Client: The site on this target, a ubiquitin-like domain-containing protein from Agaricomycotina, sets greasy side chains among lysines and other polar groups, where a helix lies against a sheet. How does a binder cover the greasy parts without stranding the polar ones away from water?

The target is: MAEDPTQSVKAENNTGDNAPINVKVVSSSGDEVFFKIKRNTKLSKLQGAYANKVGKDVASIRFLYDGNRINEDDTPSSLDMEDNDTIDVMVEQVGGSTLLVHQYHHYR

The starting design, a 93-residue minibinder, is: SEEEEKKNEEFLKELLKIDDPDEIFPKVMLKILQNPESLELTRGAAIIAREKRSFSALKFLYQLYEHDDDPEIPKVVKKALEEYLEEVKEENQ

Co-folded model of the target and the binder:
Amino acid sequence: MAEDPTQSVKAENNTGDNAPINVKVVSSSGDEVFFKIKRNTKLSKLQGAYANKVGKDVASIRFLYDGNRINEDDTPSSLDMEDNDTIDVMVEQVGGSTLLVHQYHHYR
Amino acid sequence: SEEEEKKNEEFLKELLKIDDPDEIFPKVMLKILQNPESLELTRGAAIIAREKRSFSALKFLYQLYEHDDDPEIPKVVKKALEEYLEEVKEENQ
């Protein structure tokens, strides 16, 4: 039987520790982009993807969760995000340079 | 789902038509962050990123999955990146 609750990859909401969550990114104009990411995914990856989709420099965009700026090392887990949570975006003058550095030339 | 699999296959077909490596990375990044659990999508994206010489896409895939617990996806993205880096090293000889 395949009802083992310890299998973290099942698509049931929050049945496992590392099941992906749906995250909605909402602009001030009301435009929405949907992502599905694991709880240990660095949100800087999502930020880069969003910036590219909307045709803007990631440094020009402020990403907020629950009113707080998302930092380079943040993940859904570190912010205690839940499935279907929302990230708000705002256009800002160049003030997010730390995020830009890690998104642009990061390799291992 | 069958519809999602068809969309993934079409995505890979369109990705193959792209000649500019700088266009590969944004498309792979968005698609994967909307479909993080598909082995066949990720394998195809990694193979195409290697063929199209998109280091950014390969690096993204590797970083995304390096600590992932999927039995296969980390292996396929790591292999694609390593093969790309070895090819670049040989070309600079």

Consultant: It approaches mainly with its second and fourth helices and the loops after them. All structures and binding effects here are computed, the effects from a model's assessment of the interface, and none is measured. Each mutant is built on the running best and compared with it.

Client: Does Q63->D weaken the interaction with the target?

Consultant: No, the predicted interaction tightens, and this becomes the running best. In the binder's fourth helix, Q63 hydrogen-bonds to target K45, whereas the shorter aspartate hardly reaches it. The contacts do not explain the gain, though a negative charge may attract the lysine without touching it.

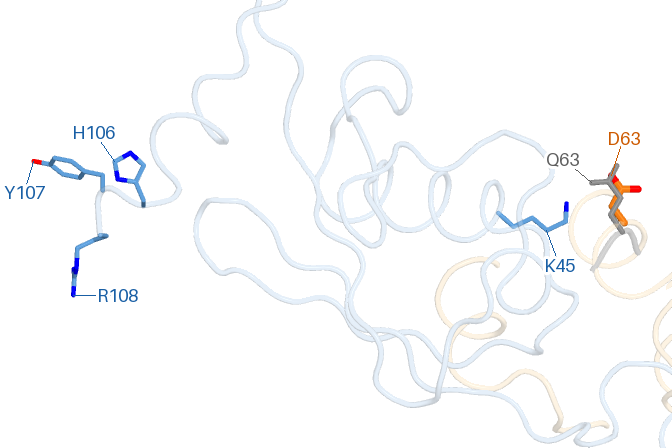
Q63->D near target K45, with the old side chain gray, the new one orange and target residues blue. Dashes in these pictures mark polar contacts in a single prediction; the text follows the consensus of the predictions, so the two can differ.

Client: How would you tag L30->R: better, worse or tie?

Consultant: Worse, by a large predicted margin. L30, in the binder's second helix, rests against target F35 and K53, and with arginine the binder has no reliable placement. A positive charge probably suits neither that greasy contact nor the neighboring lysine.

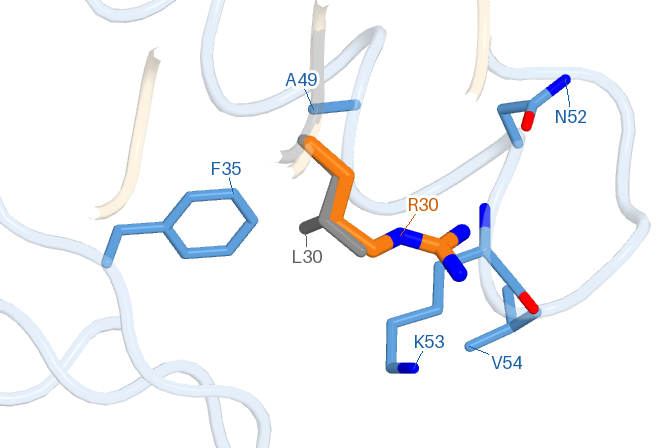
L30->R laid onto the earlier design's pose, near target F35 and K53.

Client: Is M29->Q a gain-of-affinity substitution?

Consultant: Yes, predicted affinity improves greatly, so Q29 is carried forward. The second-helix methionine lies across target G48, A49 and N52. Glutamine keeps the A49 contact and hydrogen-bonds to N52, which plausibly outweighs two losses elsewhere: binder D68's packing against target K38 and binder D69's hydrogen bond to target N18.

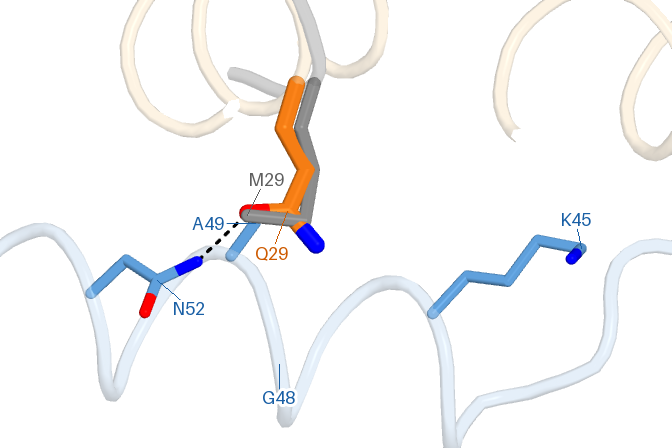
M29->Q beside target G48, A49 and N52.

Client: Would L33->F strengthen the binder's grip?

Consultant: No, it sharply weakens the modelled grip. L33, in the second helix, nestles among target F35, I37 and K45 and makes a backbone-to-backbone hydrogen bond with target K36. Phenylalanine keeps all this and adds target L46 and A49, while binder L64 and D68 also gain contacts. More contact need not mean a better fit, and the ring may crowd this spot.

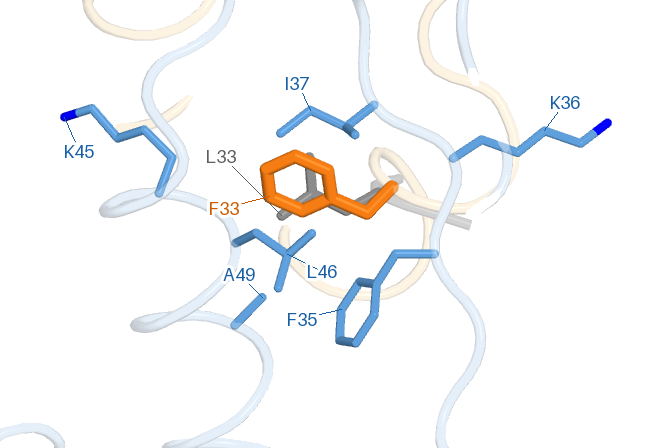
L33->F among target F35, I37, K45, L46 and A49.

Client: Is F60->D expected to keep, gain or lose binding?

Consultant: It is expected to lose a great deal. F60, in the fourth helix, only grazes target K45, yet aspartate leaves the complex without a dependable arrangement. So faint a contact does not explain the loss; perhaps the ring supports the binder's own fold.

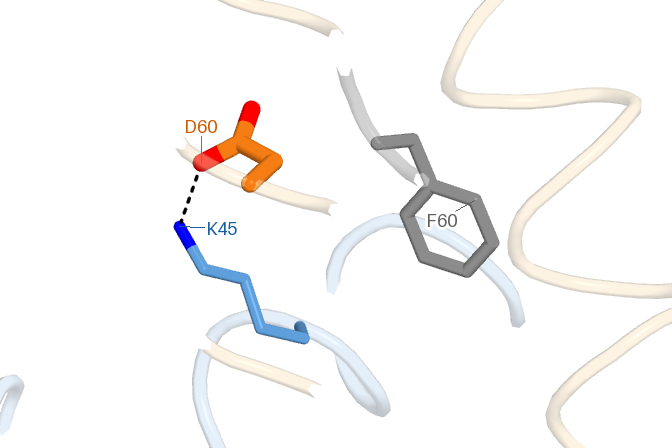
F60->D next to target K45.

Client: True or false: Q29->A and the running best bind about equally?

Consultant: False; the mutant is predicted to bind worse. Alanine gives up the hydrogen bond to target N52 and scarcely reaches target A49, suggesting that glutamine's length and polar tip are useful here.

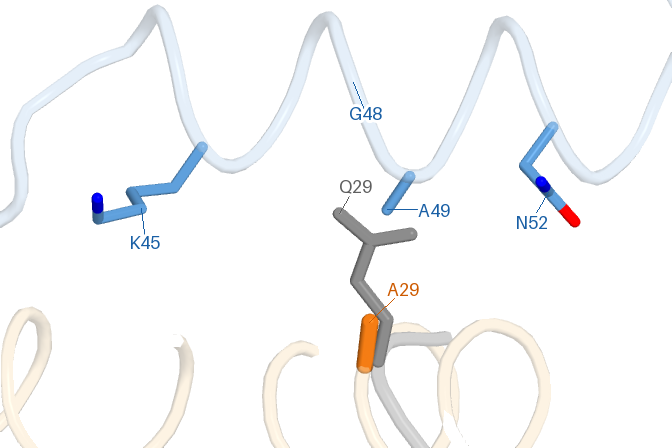
Q29->A facing target A49 and N52.

Client: Does L30->F + F60->W weaken the interaction?

Consultant: No, the computed interaction tightens, and both substitutions join the running best. Binder F30 keeps leucine's contacts with target F35 and K53 and extends to V33. Binder W60 settles against target K45, which phenylalanine only brushes, and binder D68 again packs against target K38. Broad rings can cover both greasy residues and lysine's hydrocarbon stem, but the credit cannot be divided between the two.

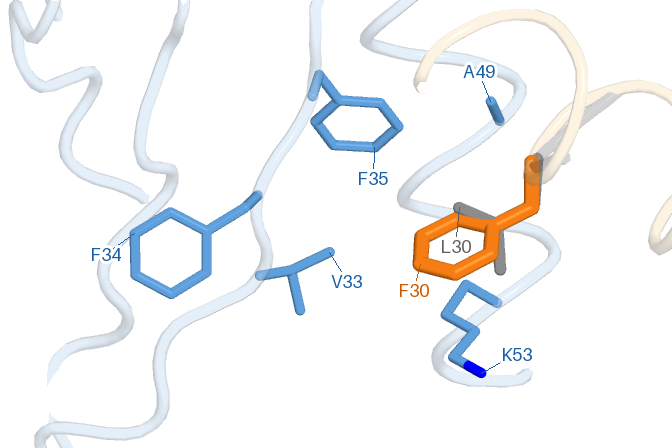
L30->F beside target V33, F35 and K53.

Client: Is N35->Y better, worse or a tie?

Consultant: A predicted tie, so the running best stands. Neither residue at this binder loop position makes lasting contact with the target, which probably explains the indifference. Elsewhere, binder L64 gains contact with target K45, and binder P36 loses target P20.

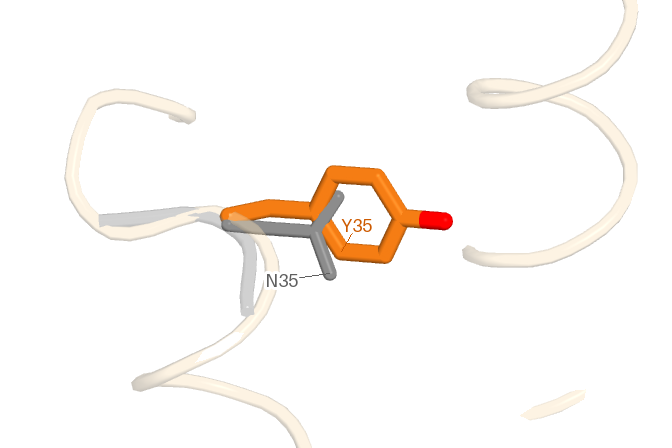
N35->Y, with no target residue close enough to be drawn.

Client: Does P26->W bring a gain in affinity?

Consultant: No, it greatly reduces predicted affinity. Proline and tryptophan both lean on target N52 from the second helix, so the contacts offer no explanation. Proline's compactness or its hold on the backbone may matter.

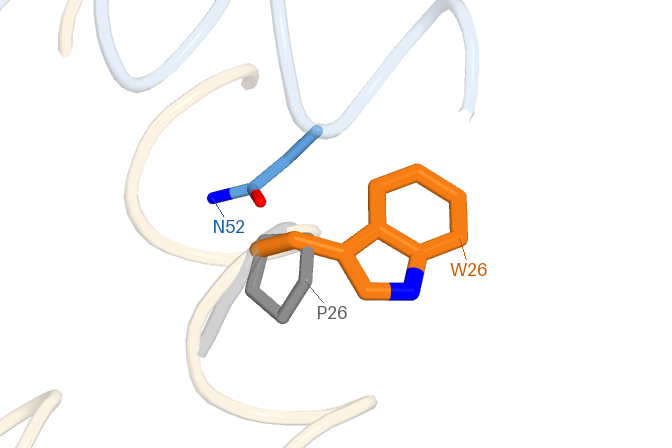
P26->W at target N52, with the old binder laid onto the new pose.

Client: Would L33->M + P36->Q strengthen the grip?

Consultant: No, predicted binding stays roughly where it is, and neither is kept. Methionine preserves leucine's contacts and adds target L46 and A49. In the binder loop, glutamine trades proline's packing against target P20 and K36 for I37, K38 and T41, hydrogen-bonding to T41 and the backbones of K36 and K38. Binder L64 replaces W60 against target K45. Gains and losses may cancel, but the separate effects are unknown.

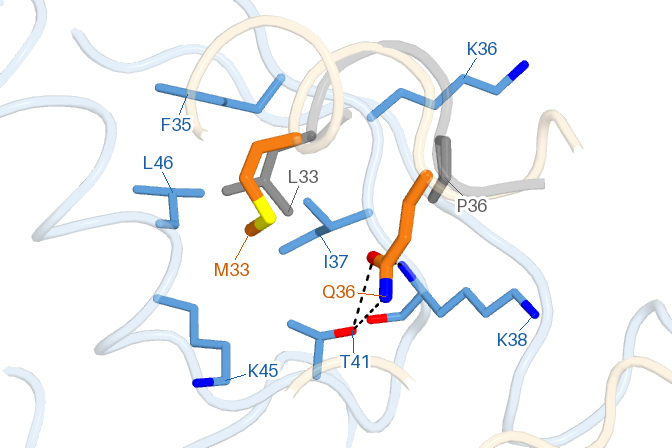
L33->M + P36->Q along target F35, K36, I37, K38 and T41.

Client: Should I expect L33->S to keep, gain or lose binding?

Consultant: To lose it heavily, according to the prediction. No convincing bound arrangement emerges. Serine is probably too small and polar to replace leucine against target F35, I37 and the stem of K45.

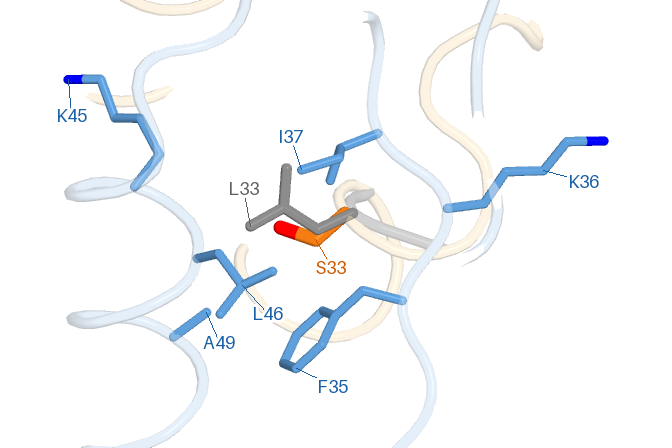
L33->S laid onto the earlier design's pose, near target F35, I37 and K45.

Client: Suppose I claim that Q29->H binds about as well as the running best. True or false?

Consultant: False; its modelled binding is far worse. Glutamine's contacts with target A49 and N52 give way to an uncertain placement of the whole binder. Histidine can form hydrogen bonds, but its rigid ring may not present them at the needed angle.

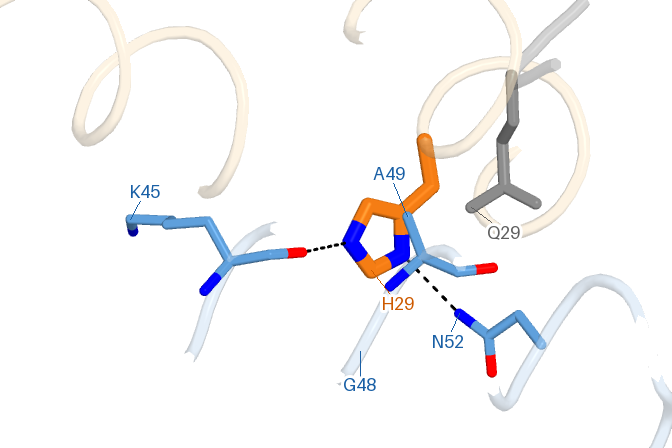
Q29->H near target G48, A49 and N52.

Client: Does D70->L weaken the interaction?

Consultant: Yes, the predicted interaction weakens severely. Either residue at this binder loop position only skims target K38, so direct contact does not account for it. Removing a negative charge near that lysine, or exposing a greasy side chain to water, could be responsible.

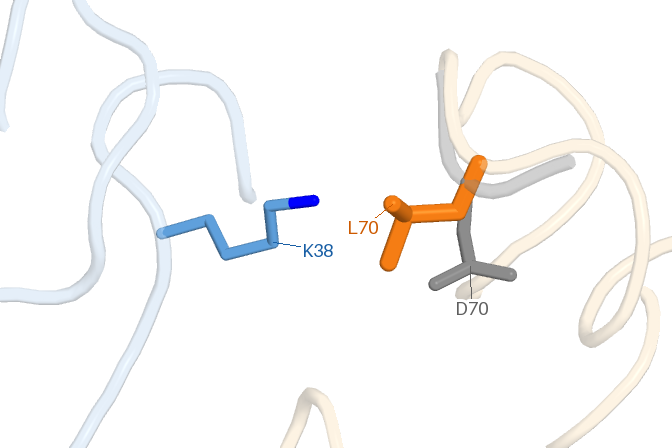
D70->L near target K38, with the old binder laid onto the new pose.

Client: Which tag fits Q29->E: better, worse or tie?

Consultant: A computed tie, so glutamine stays. Glutamate likewise rests on target A49 and hydrogen-bonds to target N52, and it adds a hydrogen bond to the backbone of A49. The two side chains have nearly the same shape, which suggests that reach and a well-placed polar tip matter more than whether that tip is neutral or negative.

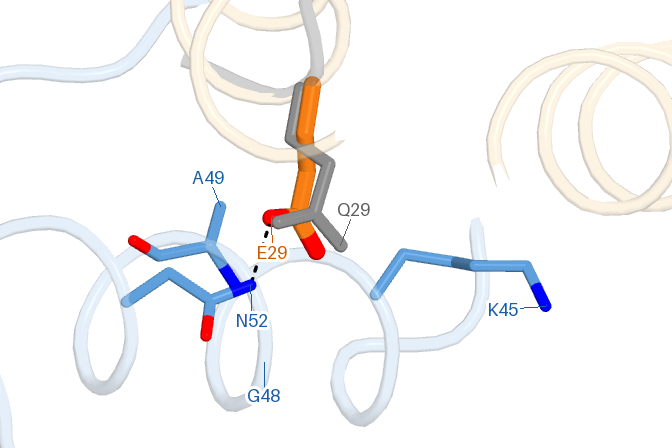
Q29->E beside target A49 and N52.

Client: Is P36->Y + D69->S a gain-of-affinity pair?

Consultant: No, predicted affinity falls steeply. Tyrosine retains proline's contacts with target P20 and K36, adding I37 and a backbone hydrogen bond with K36. Serine loses aspartate's faint contacts with target N18 and K38, and binder D68 stops packing against that lysine. Either loop substitution, or both, could be at fault.

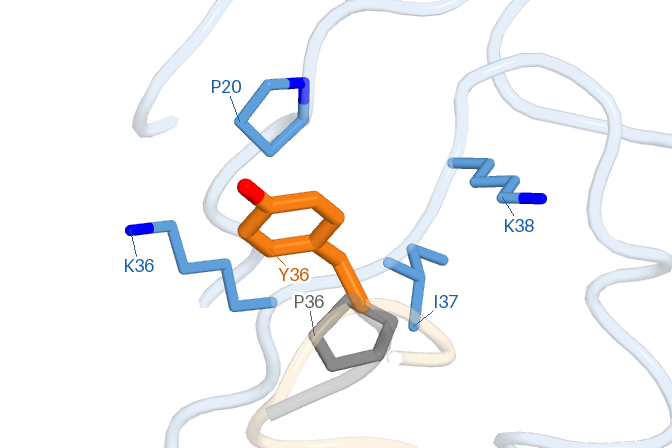
P36->Y beside target P20, K36, I37 and K38.

Client: Would D69->E strengthen the binder's hold on the target?

Consultant: No, the modelled hold becomes much weaker. Aspartate brushes target N18 and K38, while glutamate brushes only N18. So small a change in contact hardly explains the loss. Since the charge is the same, aspartate's shorter side chain may be important for shaping this binder loop.

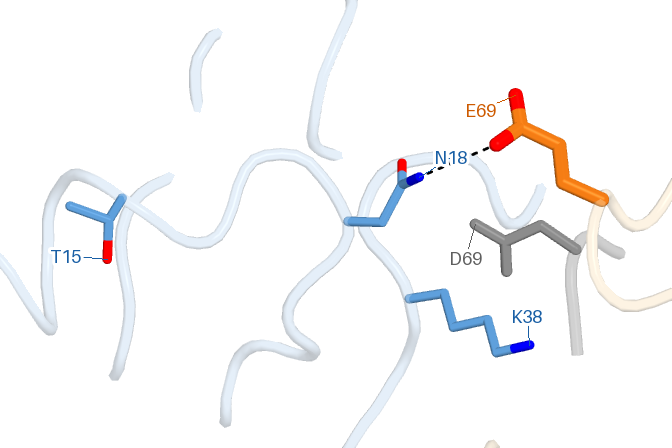
D69->E near target T15, N18 and K38.

Client: Is the L64->H mutant expected to keep, gain or lose binding?

Consultant: It is expected to lose binding by a wide margin. L64, in the fourth helix, sits at the edge of contact with target T41 and K45. Histidine forms a hydrogen bond to K45, but binder W60 no longer rests on that lysine. The new bond may be a poor exchange for greasy packing, or a polar ring may unsettle the binder here.

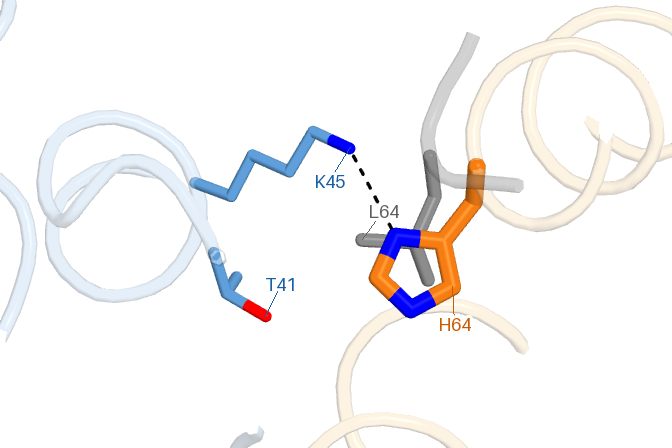
L64->H beside target T41 and K45.

Client: True or false: Q29->K + E37->P and the running best bind about equally?

Consultant: False; the mutant is predicted to bind far worse, with no trustworthy placement on the target. In the running best, binder Q29 meets target A49 and N52, and binder E37 lies against target P20 and K38. The pair adds a positive charge and removes a negative one at a lysine-rich site, and proline also restricts the loop's backbone. Any of these could hurt, and neither substitution can be singled out.

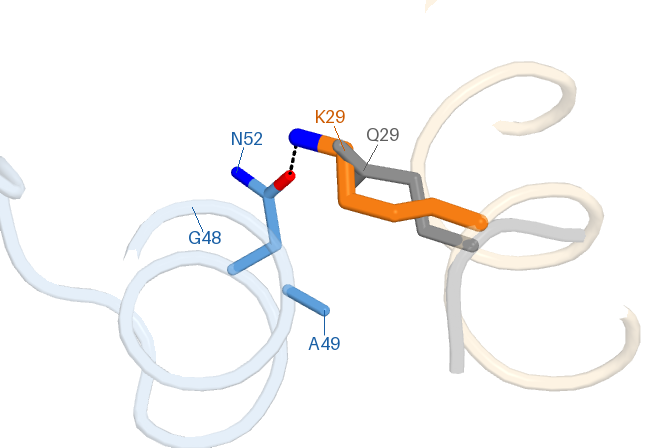
Q29->K near target G48, A49 and N52.

Client: Does Q29->Y weaken the interaction?

Consultant: Yes, it greatly weakens the computed interaction, and the binder's position becomes uncertain. Tyrosine's large ring probably cannot fit where glutamine lies on target A49 while also bringing a polar group to target N52.

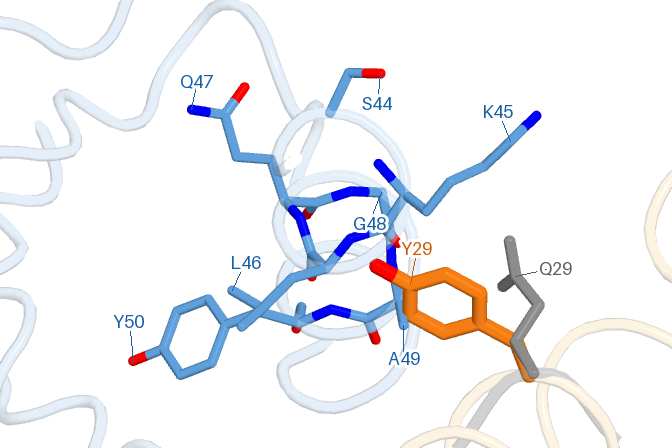
Q29->Y laid onto the earlier design's pose, near target K45, G48 and A49.

Client: Which design is best overall?

Consultant: The one carrying M29->Q + L30->F + F60->W + Q63->D. Its predicted binding is far better than the starting design's, and its interface is modelled with confidence.

Its sequence is: SEEEEKKNEEFLKELLKIDDPDEIFPKVQFKILQNPESLELTRGAAIIAREKRSFSALKWLYDLYEHDDDPEIPKVVKKALEEYLEEVKEENQ

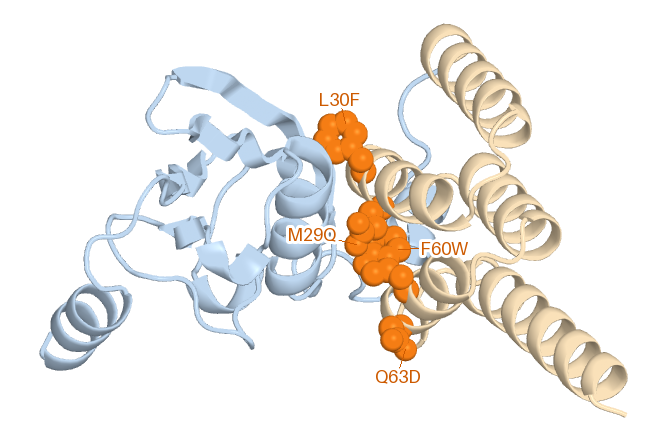
The whole final complex, with the target pale blue, the binder pale orange and the side chains that differ from the start as orange spheres.

Client: What does this target want from a binder?

Consultant: The predictions favor a greasy center with carefully fitted polar edges, carried mainly by the binder's second helix. At binder position 33 they favor a medium-sized hydrophobic side chain against target F35, I37 and K45. Leucine serves, methionine is tolerated as part of a pair, and both phenylalanine and serine fare badly. Position 29 does best with glutamine or glutamate, which rest on target A49 and hydrogen-bond to N52. Alanine and methionine do less well there, and histidine and tyrosine are strongly disfavored.

Binder F30 and W60 are favored together, covering target V33, F35 and K53 on one side and K45 on the other. Around them, the predictions favor aspartate at binder position 63 and keeping the acidic loop of D68, D69 and D70, where D68 forms a salt bridge with target K38. They argue against arginine at binder position 30, aspartate at 60, tryptophan at 26 and histidine at 64, and against assuming that more contacts make a better binder.